The target was a glycoside hydrolase family 95-like protein from an unclassified Paenibacillus; the sequence used may be just one of its domains.

Target sequence: MLLQSHERDIHLLPALPGEWNEGSVKGLRARGGYTVNVSWANGLLEEATVTADFDGRSSVRYRGQTLDIDFTAGTSVTIGTAEEGLLRIRRGDAGTA

The binder was a 75-residue minibinder built from three helices and two short strands.

Starting design: SESEDELFEEMLEEADEYAEDDYELKMPVKGKSQLPIARRWFRTVLREVRESESEEEIDVGFLLAAKIYKKIMNN

Here is the predicted structure of the unmutated complex.
């Protein structure tokens, strides 16, 4: 699976086939009114953008990591990886800023 | 099988809410068709749906996988 959304969690690339070592998908919807775009390269998450229709709190998961995010209606949060593959917010107007 | 085809069609019908009409998928081509890869991948998805306890609601990721598989089949 390229996206999973259970109990308002947004799980990125939970079951990416090894043959799909690079690619992207845009315009996927997740529960809670989110639009999710995801890109990957070398079998790893490159970037994800989550746009919220409503104010709300949701978790974004990738592999063994979780970011808890307070979304503001109409805004986007961009998530990528830092050194050693740690998830981090790269750009966004999430409620932490 | 017939029960797998029925599940797939049900998932496609429900999946309409979970992708925008113009959603985009870009996949690498490594000198081979994507369809055999997608079939193996989606068979795993169907197995997981069947093996989970029946809840009222199938996870969004499984529904999206059905839509993605359909798109690859039609290419």
């Amino acid at each position: 699976m390229l996206l999973q959304s259970h109990e308002r969690d947004i799980h990125l690339l939970p079951a990416l086939p090894g043959e799909w070592n690079e690619g992207s998908v845009k315009g996927l919807r997740a529960r809670g009114g989110y639009t999710v775009n995801v890109s990957w390269a070398n079998g790893l998450l490159e970037e994800a953008t989550v746009t919220a229709d409503f104010d709300g709190r949701s978790s974004v998961r990738y592999r063994g990591q979780t970011l808890d995010i307070d979304f503001t209606a109409g805004t986007s949060v961009t998530i990528g990886t830092a050194e050693e593959g740690l998830l981090r917010i790269r750009r966004g107007d999430a409620g932490t800023a | 099988s017939e029960s797998e085809d029925e599940l797939f069609e049900e998932m496609l019908e429900e999946a309409d809410e979970y992708a925008e009409d113009d959603y985009e998928l870009k996949m690498p081509v490594k000198g081979k068709s994507q369809l055999p890869i997608a079939r193996r991948w989606f068979r795993t998805v169907l197995r997981e749906v069947r093996e989970s306890e029946s809840e009222e609601e199938i996870d969004v990721g499984f529904l999206l996988a059905a839509k993605i598989y359909k798109k690859i089949m039609n290419n």

In the starting pose, binder helix 2 lay over the target's W20, with I37, A38 and W41 packed there and R40 in a salt bridge with the target's E19. Binder strand 1 ran beside the target's S24 to K26, held by the backbones of E24 and K26. Just before it, the backbones of Y18 and E20 bonded with the target's R29 and G27. Binder strand 2 met the target's R31, partly through a salt bridge from E57. Poses and outcomes alike were computed with a structure prediction model, not measured, so whether any of these designs really binds is unknown.

The first mutant was K30T/A38I/G61M. K30, in a loop, had no lasting contact with the target. A38 packed on the target's W20, and G61, near the start of helix 3, only grazed the target's M1, L3, Q4 and S5. Re: K30T/A38I/G61M on this binder — predicted to bind the target just like the best design so far, which stayed as it was. The pose shifted. I38 kept W20 and M61 packed on the target's L13 and P14, but the backbone bonds of Y18 and E20 were lost. The new greasy contact may have offset that loss.

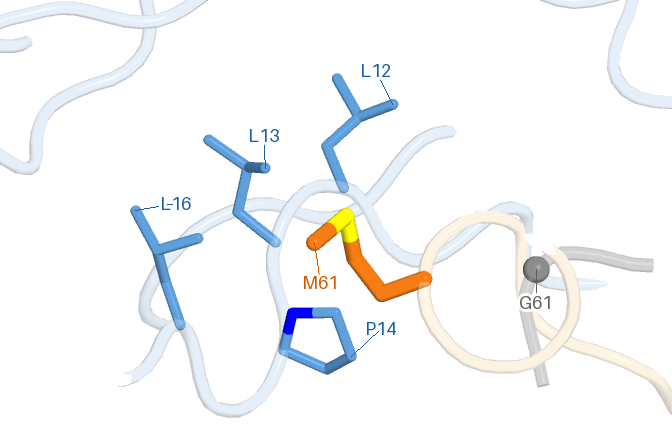
Close-up of G61M, old side chain gray, new one orange and the target's L12, L13, P14 and L16 blue, with the old binder laid onto the new pose. Only one of the repeated predictions is pictured each time, with dashes for its possible hydrogen bonds; only those that persist from model to model count as bonds in the text.

Next came E20N/Y23N, two changes in the loop before strand 1. E20 bonded with the target's G27 through its backbone and with T35 through its side chain; Y23 packed on G27. Once E20N/Y23N was made, the binder was predicted to grip the target about as tightly as the best design so far, which was kept. Neither asparagine held a steady contact, and Y18 lost its bond with R29. In the shifted pose, I37 reached the target's P17 and W41 bonded to the backbone of P14, which perhaps made up the difference.

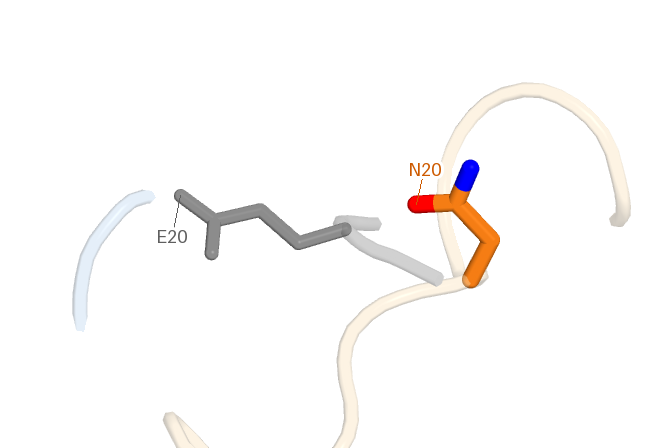
Close-up of E20N, with the old binder laid onto the new pose and no target residue near enough to be drawn.

M27L/V60I followed. M27 packed on the target's W20 and W40; V60, at the start of helix 3, packed on S5 and R31. The M27L/V60I variant was predicted to bind the target more avidly than the best design so far, and it took that place. L27 kept both tryptophans and I60 kept R31. The pose shifted, bringing Y23 onto the target's L28, P28 onto W20 and I37 onto P17, though the backbone bonds of Y18 and E20 were missing. The added hydrophobic packing is a likely reason, but the two changes were not separated.

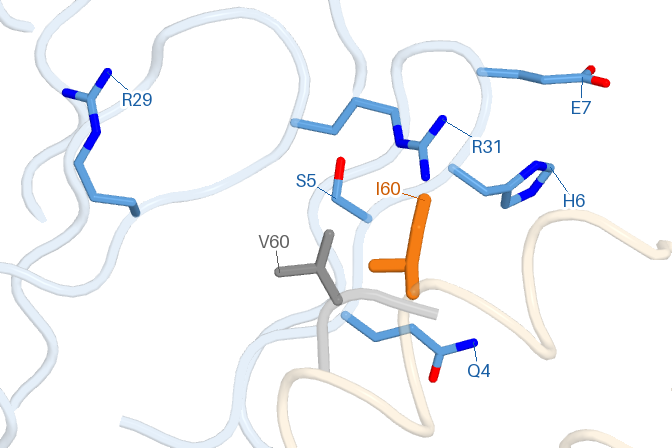
Close-up of V60I, with the target's Q4, S5, H6, E7, R29 and R31.

The next mutant, L27T/P28I, changed the loop after strand 1. L27 packed on the target's W20 and W40, P28 on W20 and E22. Re: L27T/P28I on this binder — predicted to bind the target more loosely, so the best design so far stood. The model gave no trustworthy placement, so the new contacts can't be described. Threonine, smaller and more polar than leucine, may suit two tryptophans poorly; the share owed to P28I is unknown.

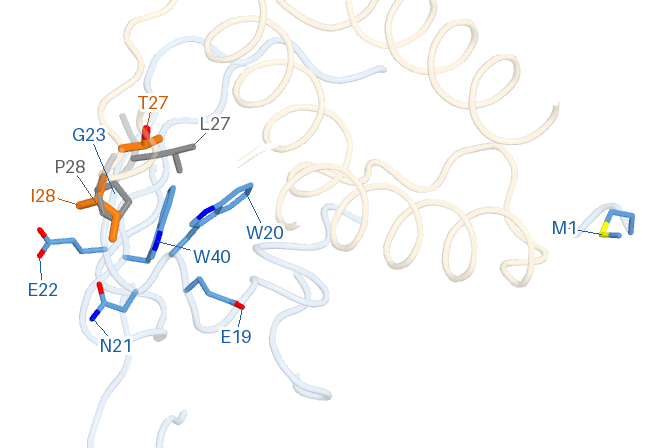
Close-up of L27T and P28I, with the target's M1, E19, W20, N21, E22, G23 and W40.

W41F/E55P/E57V came next. W41 packed on the target's L2, A15 and P17, and its side chain bonded to the backbone of P14 and A15. E55 touched nothing steadily. E57 packed on H6 and formed a salt bridge with the target's R61. Once W41F/E55P/E57V was made, the binder was predicted to grip the target about as tightly as before, and the best design so far was unchanged. F41 packed on L16, P17 and W20 without the hydrogen bonds. V57 moved to the target's H11 and its backbone bonded to R31. Gains along strand 2 may have paid for the loss at 41.

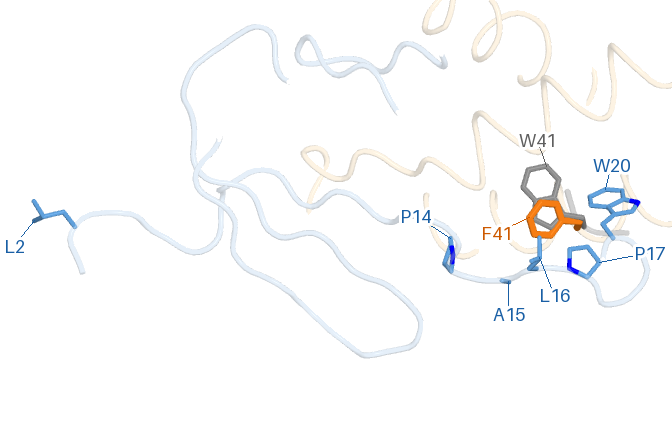
Close-up of W41F, with the target's L2, P14, A15, L16, P17 and W20.

P28R/W41V was then made. P28 packed on the target's W20 and E22, and W41 had the contacts just described. The P28R/W41V variant was predicted to bind the target far less avidly than the best design so far, which was retained. Again no dependable pose emerged. Valine is much smaller than tryptophan and its side chain cannot hydrogen bond, a plausible part of the loss, but P28R was not tested apart from it.

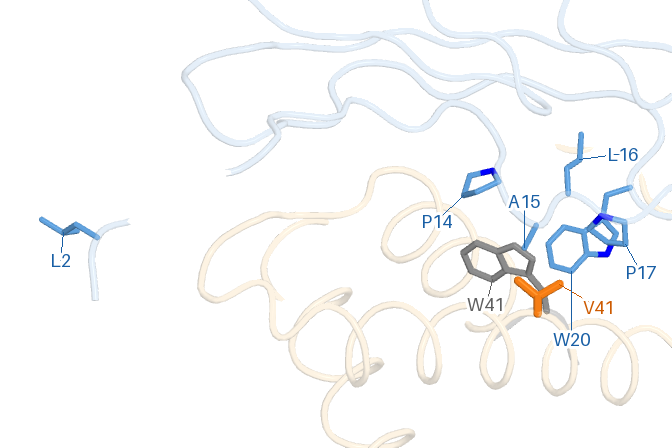
Close-up of W41V, with the target's L2, P14, A15, L16, P17 and W20.

E24W/A38V/I72L touched three elements. E24 bonded with the target's K26 through its backbone, while A38 and I72, in helices 2 and 3, both packed on W20. Re: E24W/A38V/I72L on this binder — predicted to bind the target more loosely; the best design so far stayed. W24 kept the backbone bond and packed on K26, and V38 kept W20, but L72 lost it. W41 also lost its bond to P14. Those losses probably outweighed the tryptophan's extra packing.

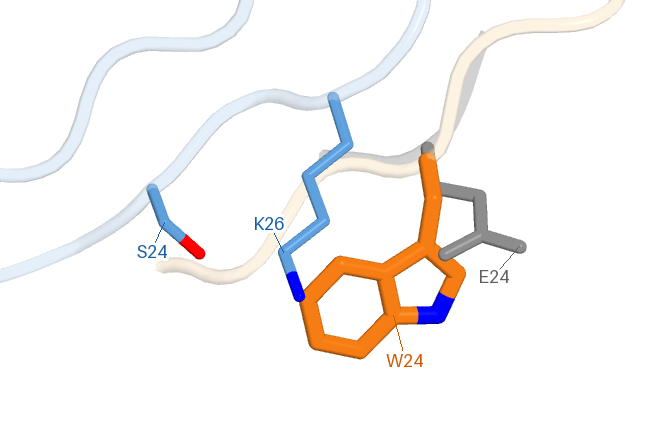
Close-up of E24W, with the target's S24 and K26.

The next mutant was K26N/E56R. K26 bonded with the target's S24 through its backbone; E56, in strand 2, packed on H6. Once K26N/E56R was made, the binder was predicted to grip the target about as tightly as the best design so far, which was not replaced. N26 kept the backbone bond. R56 formed a salt bridge with the target's D9, a match of opposite charges that may have balanced the loss of I60's contact with R31 and I72's with W20.

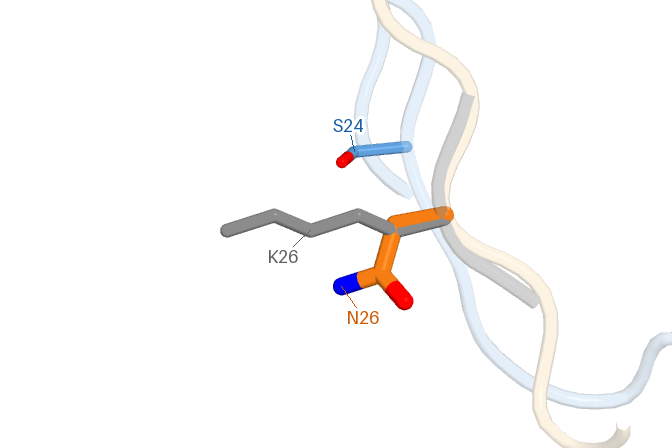
Close-up of K26N, with the target's S24.

E57V/D59S/F62A came next. E57 packed on the target's H6 and paired with R61; D59 and F62 had no steady contact. The E57V/D59S/F62A variant was predicted to bind the target far more avidly than the best design so far, and it became the new one. V57 packed on the target's H11 and its backbone bonded to R31. S59 only grazed H11 and P14, and A62 touched nothing. The pose shifted, restoring the backbone bonds of Y18 with R29 and E20 with G27. Trading two charged side chains for uncharged ones may have let strand 2 settle better, but credit belongs to the set: E57V had brought no gain in earlier company.

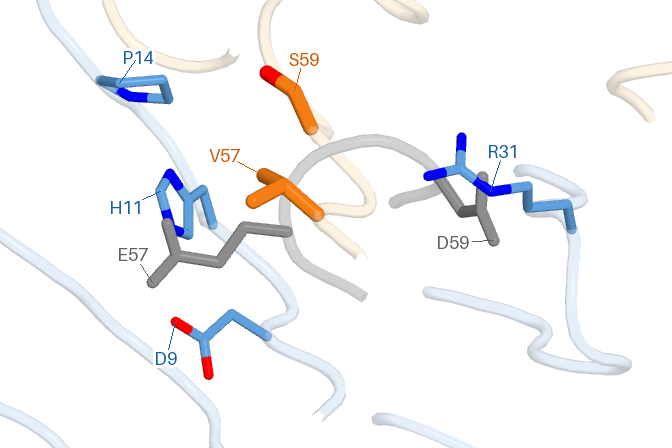
Close-up of E57V and D59S, with the target's D9, H11, P14 and R31 and the old binder laid onto the new pose.

From that design, E20S/W41V/I60F was made. E20 now also had a salt bridge with the target's R29. W41 bonded to the backbone of P14 and A15 and packed on A15, L16, P17 and W20. I60 packed on I10, H11, L12 and V36, with a backbone bond to H11. Re: E20S/W41V/I60F on this binder — predicted to bind the target far more loosely; the best design so far held. S20 kept G27 but not R29, V41 kept only P17 and W20, and F60 gained L28 and V38 but lost its backbone bond. The lost polar bonds probably outweighed the phenylalanine's packing.

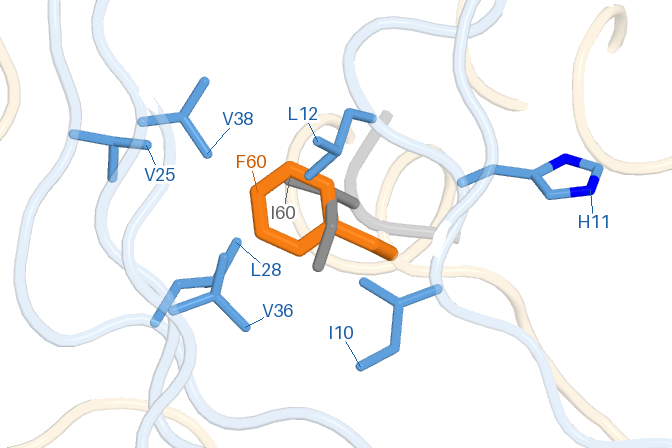
Close-up of I60F, with the target's I10, H11, L12, V25, L28, V36 and V38.

Y18E/E56S came after. Y18 bonded with the target's R29 through its backbone. E56 bonded with E7 and D9 through its backbone and formed a salt bridge with R8. Once Y18E/E56S was made, the binder was predicted to grip the target far more loosely than the best design so far, which was kept. E18 merely brushed R31, S56 held nothing, and E20 lost both G27 and R29. Serine has no charge to pair with R8, which likely contributed.

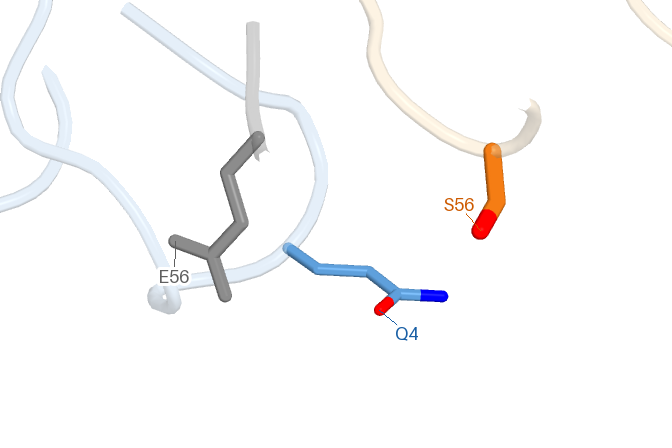
Close-up of E56S, with the target's Q4 and the old binder laid onto the new pose.

Y18E/I37A/W41F combined that change at 18 with two in helix 2, where I37 packed on the target's P17, E19 and W20, and W41 packed and bonded as before. The Y18E/I37A/W41F variant was predicted to bind the target far less avidly than the best design so far, which remained. E18 brushed R29 and R31, A37 lost E19, and F41 kept its packing but no hydrogen bond. E20 again lost G27 and R29. Smaller or less polar side chains in helix 2 may have added to the damage.

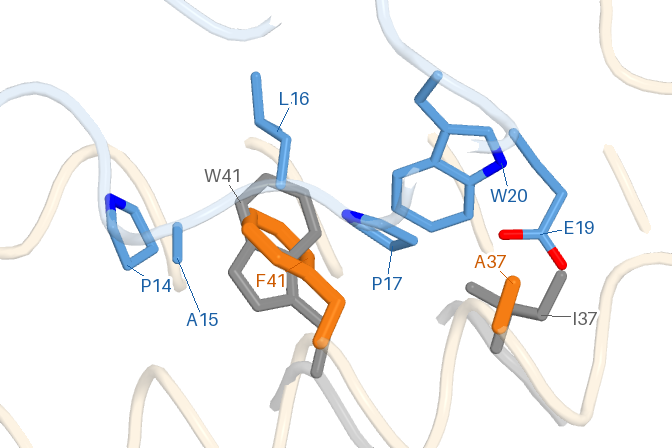
Close-up of I37A and W41F, with the target's P14, A15, L16, P17, E19 and W20.

In Y18W/Q34E/E55N, Y18 had its backbone bond with R29, Q34 packed on the target's W20, and E55 just grazed E7. Re: Y18W/Q34E/E55N on this binder — predicted to bind the target more loosely; the best design so far stayed. E34 kept W20 and added a hydrogen bond to it, but W18 and N55 held nothing steady, and E20 lost G27 and R29. Those losses probably mattered most, though the contacts don't show why tryptophan at 18 would cause them.

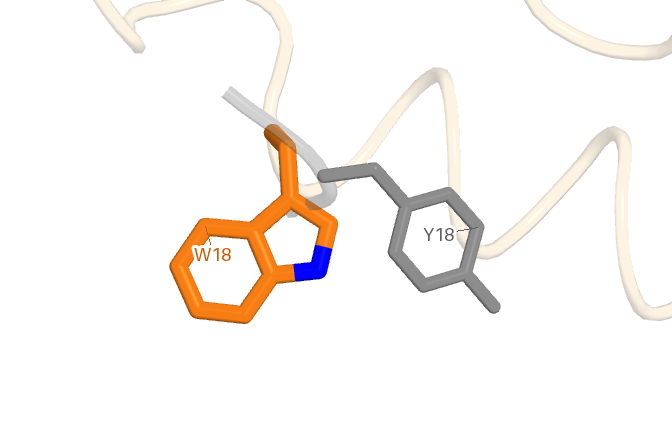
Close-up of Y18W, with the old binder laid onto the new pose and no target residue near enough to be drawn.

Y23W/E24K/V57N was next. Y23 packed on the target's V25 and L28, E24 had its backbone bond with K26, and V57 had H11 and R31. Once Y23W/E24K/V57N was made, the binder was predicted to grip the target far more loosely than the best design so far, which stood. W23 kept its partners and added G27, and K24 kept its bond. N57, however, moved to H6, and Y18 and E20 lost their backbone bonds. Polar asparagine may be a poor stand-in for valine at 57.

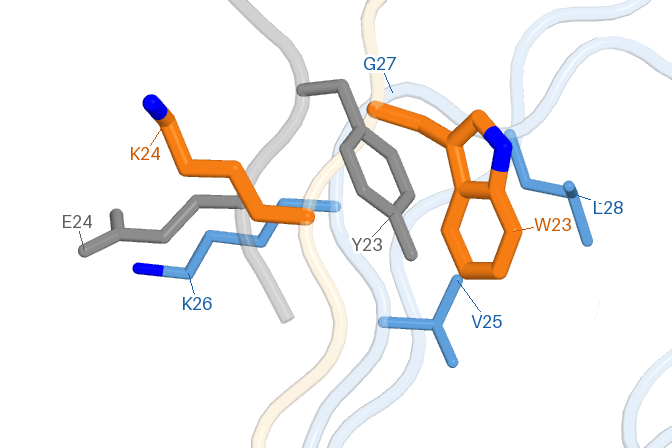
Close-up of Y23W and E24K, with the target's V25, K26, G27 and L28.

K26N/I37A paired K26, backbone-bonded to the target's S24, with I37, packed on P17, E19 and W20. The K26N/I37A variant was predicted to bind the target far less avidly than the best design so far, which was kept. N26 held S24 and even added a bond, while A37 kept only W20, and the backbone bonds of Y18 and E20 disappeared. Since K26N had been tolerated earlier, on a different background, the smaller side chain at 37 is the likelier cause.

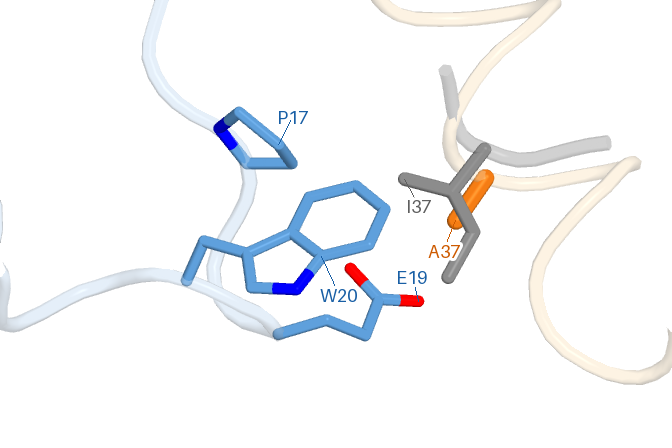
Close-up of I37A, with the target's P17, E19 and W20.

W41F/E56S removed W41, with its bonds to P14 and A15, and E56, with its salt bridge to the target's R8. Re: W41F/E56S on this binder — predicted to bind the target far more loosely, and the best design so far was unchanged. F41 still packed on A15, P17 and W20, and S56 only skimmed E7. Phenylalanine cannot hydrogen bond through its side chain and serine carries no charge, so two polar anchors were probably lost together.

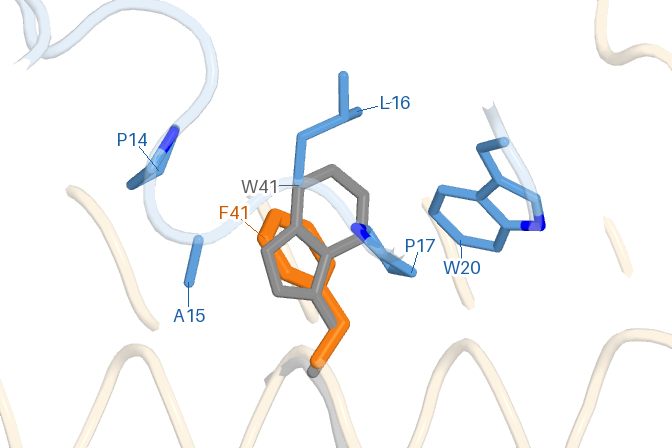
Close-up of W41F, with the target's P14, A15, L16, P17 and W20.

E17W/A19D/W41L was also made. E17 grazed the target's R29, A19 grazed G27 and R29, and W41 had its usual contacts. Once E17W/A19D/W41L was made, the binder was predicted to grip the target far more loosely than the best design so far, which was not displaced. W17 and D19 touched nothing steadily. L41 packed on P14, P17 and W20 but formed no hydrogen bond, and Y18 and E20 lost their backbone bonds. Leucine is neither aromatic nor able to hydrogen bond, a likely part of the loss.

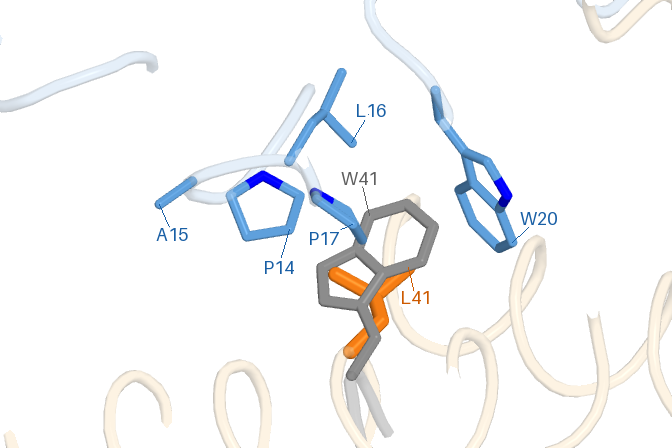
Close-up of W41L, with the target's P14, A15, L16, P17 and W20.

The best design overall was therefore the one carrying M27L, V60I, E57V, D59S and F62A, predicted to bind far more tightly than the starting design.

Final design: SESEDELFEEMLEEADEYAEDDYELKLPVKGKSQLPIARRWFRTVLREVRESESEEVISIGALLAAKIYKKIMNN

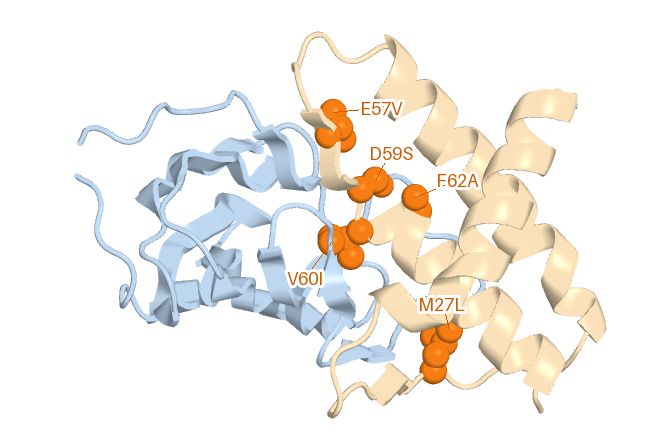
The whole final complex, target pale blue and binder pale orange, with the side chains that differ from the start as orange spheres.

For this target, the predictions favor a broad hydrophobic helix face over the target's W20 and P17, flanked by backbone pairing on both sides. Position 41 seems to want tryptophan, which packs there and also bonds to the backbone of P14 and A15. Phenylalanine broke even once, alongside E57V, but phenylalanine, valine and leucine all came with large predicted losses on the later design. Position 37 favors isoleucine over alanine, and 27 a greasy side chain such as leucine over threonine, though always with other changes present.

In strand 2, valine at 57 looks better than glutamate or asparagine within the sets tried. Glutamate at 56 suits the target's R8 in the final pose; arginine was tolerated only in an earlier one. Position 60 favors isoleucine, with phenylalanine untested alone. At 18 and 20, the backbone bonds with R29 and G27 deserve protection: they were absent from some designs that held level or improved, but every replacement of Y18 came with a predicted loss. Position 26 works through its backbone and appears more forgiving. Best avoided are small or polar replacements on the W20 face, and changes that cost E56 its charge.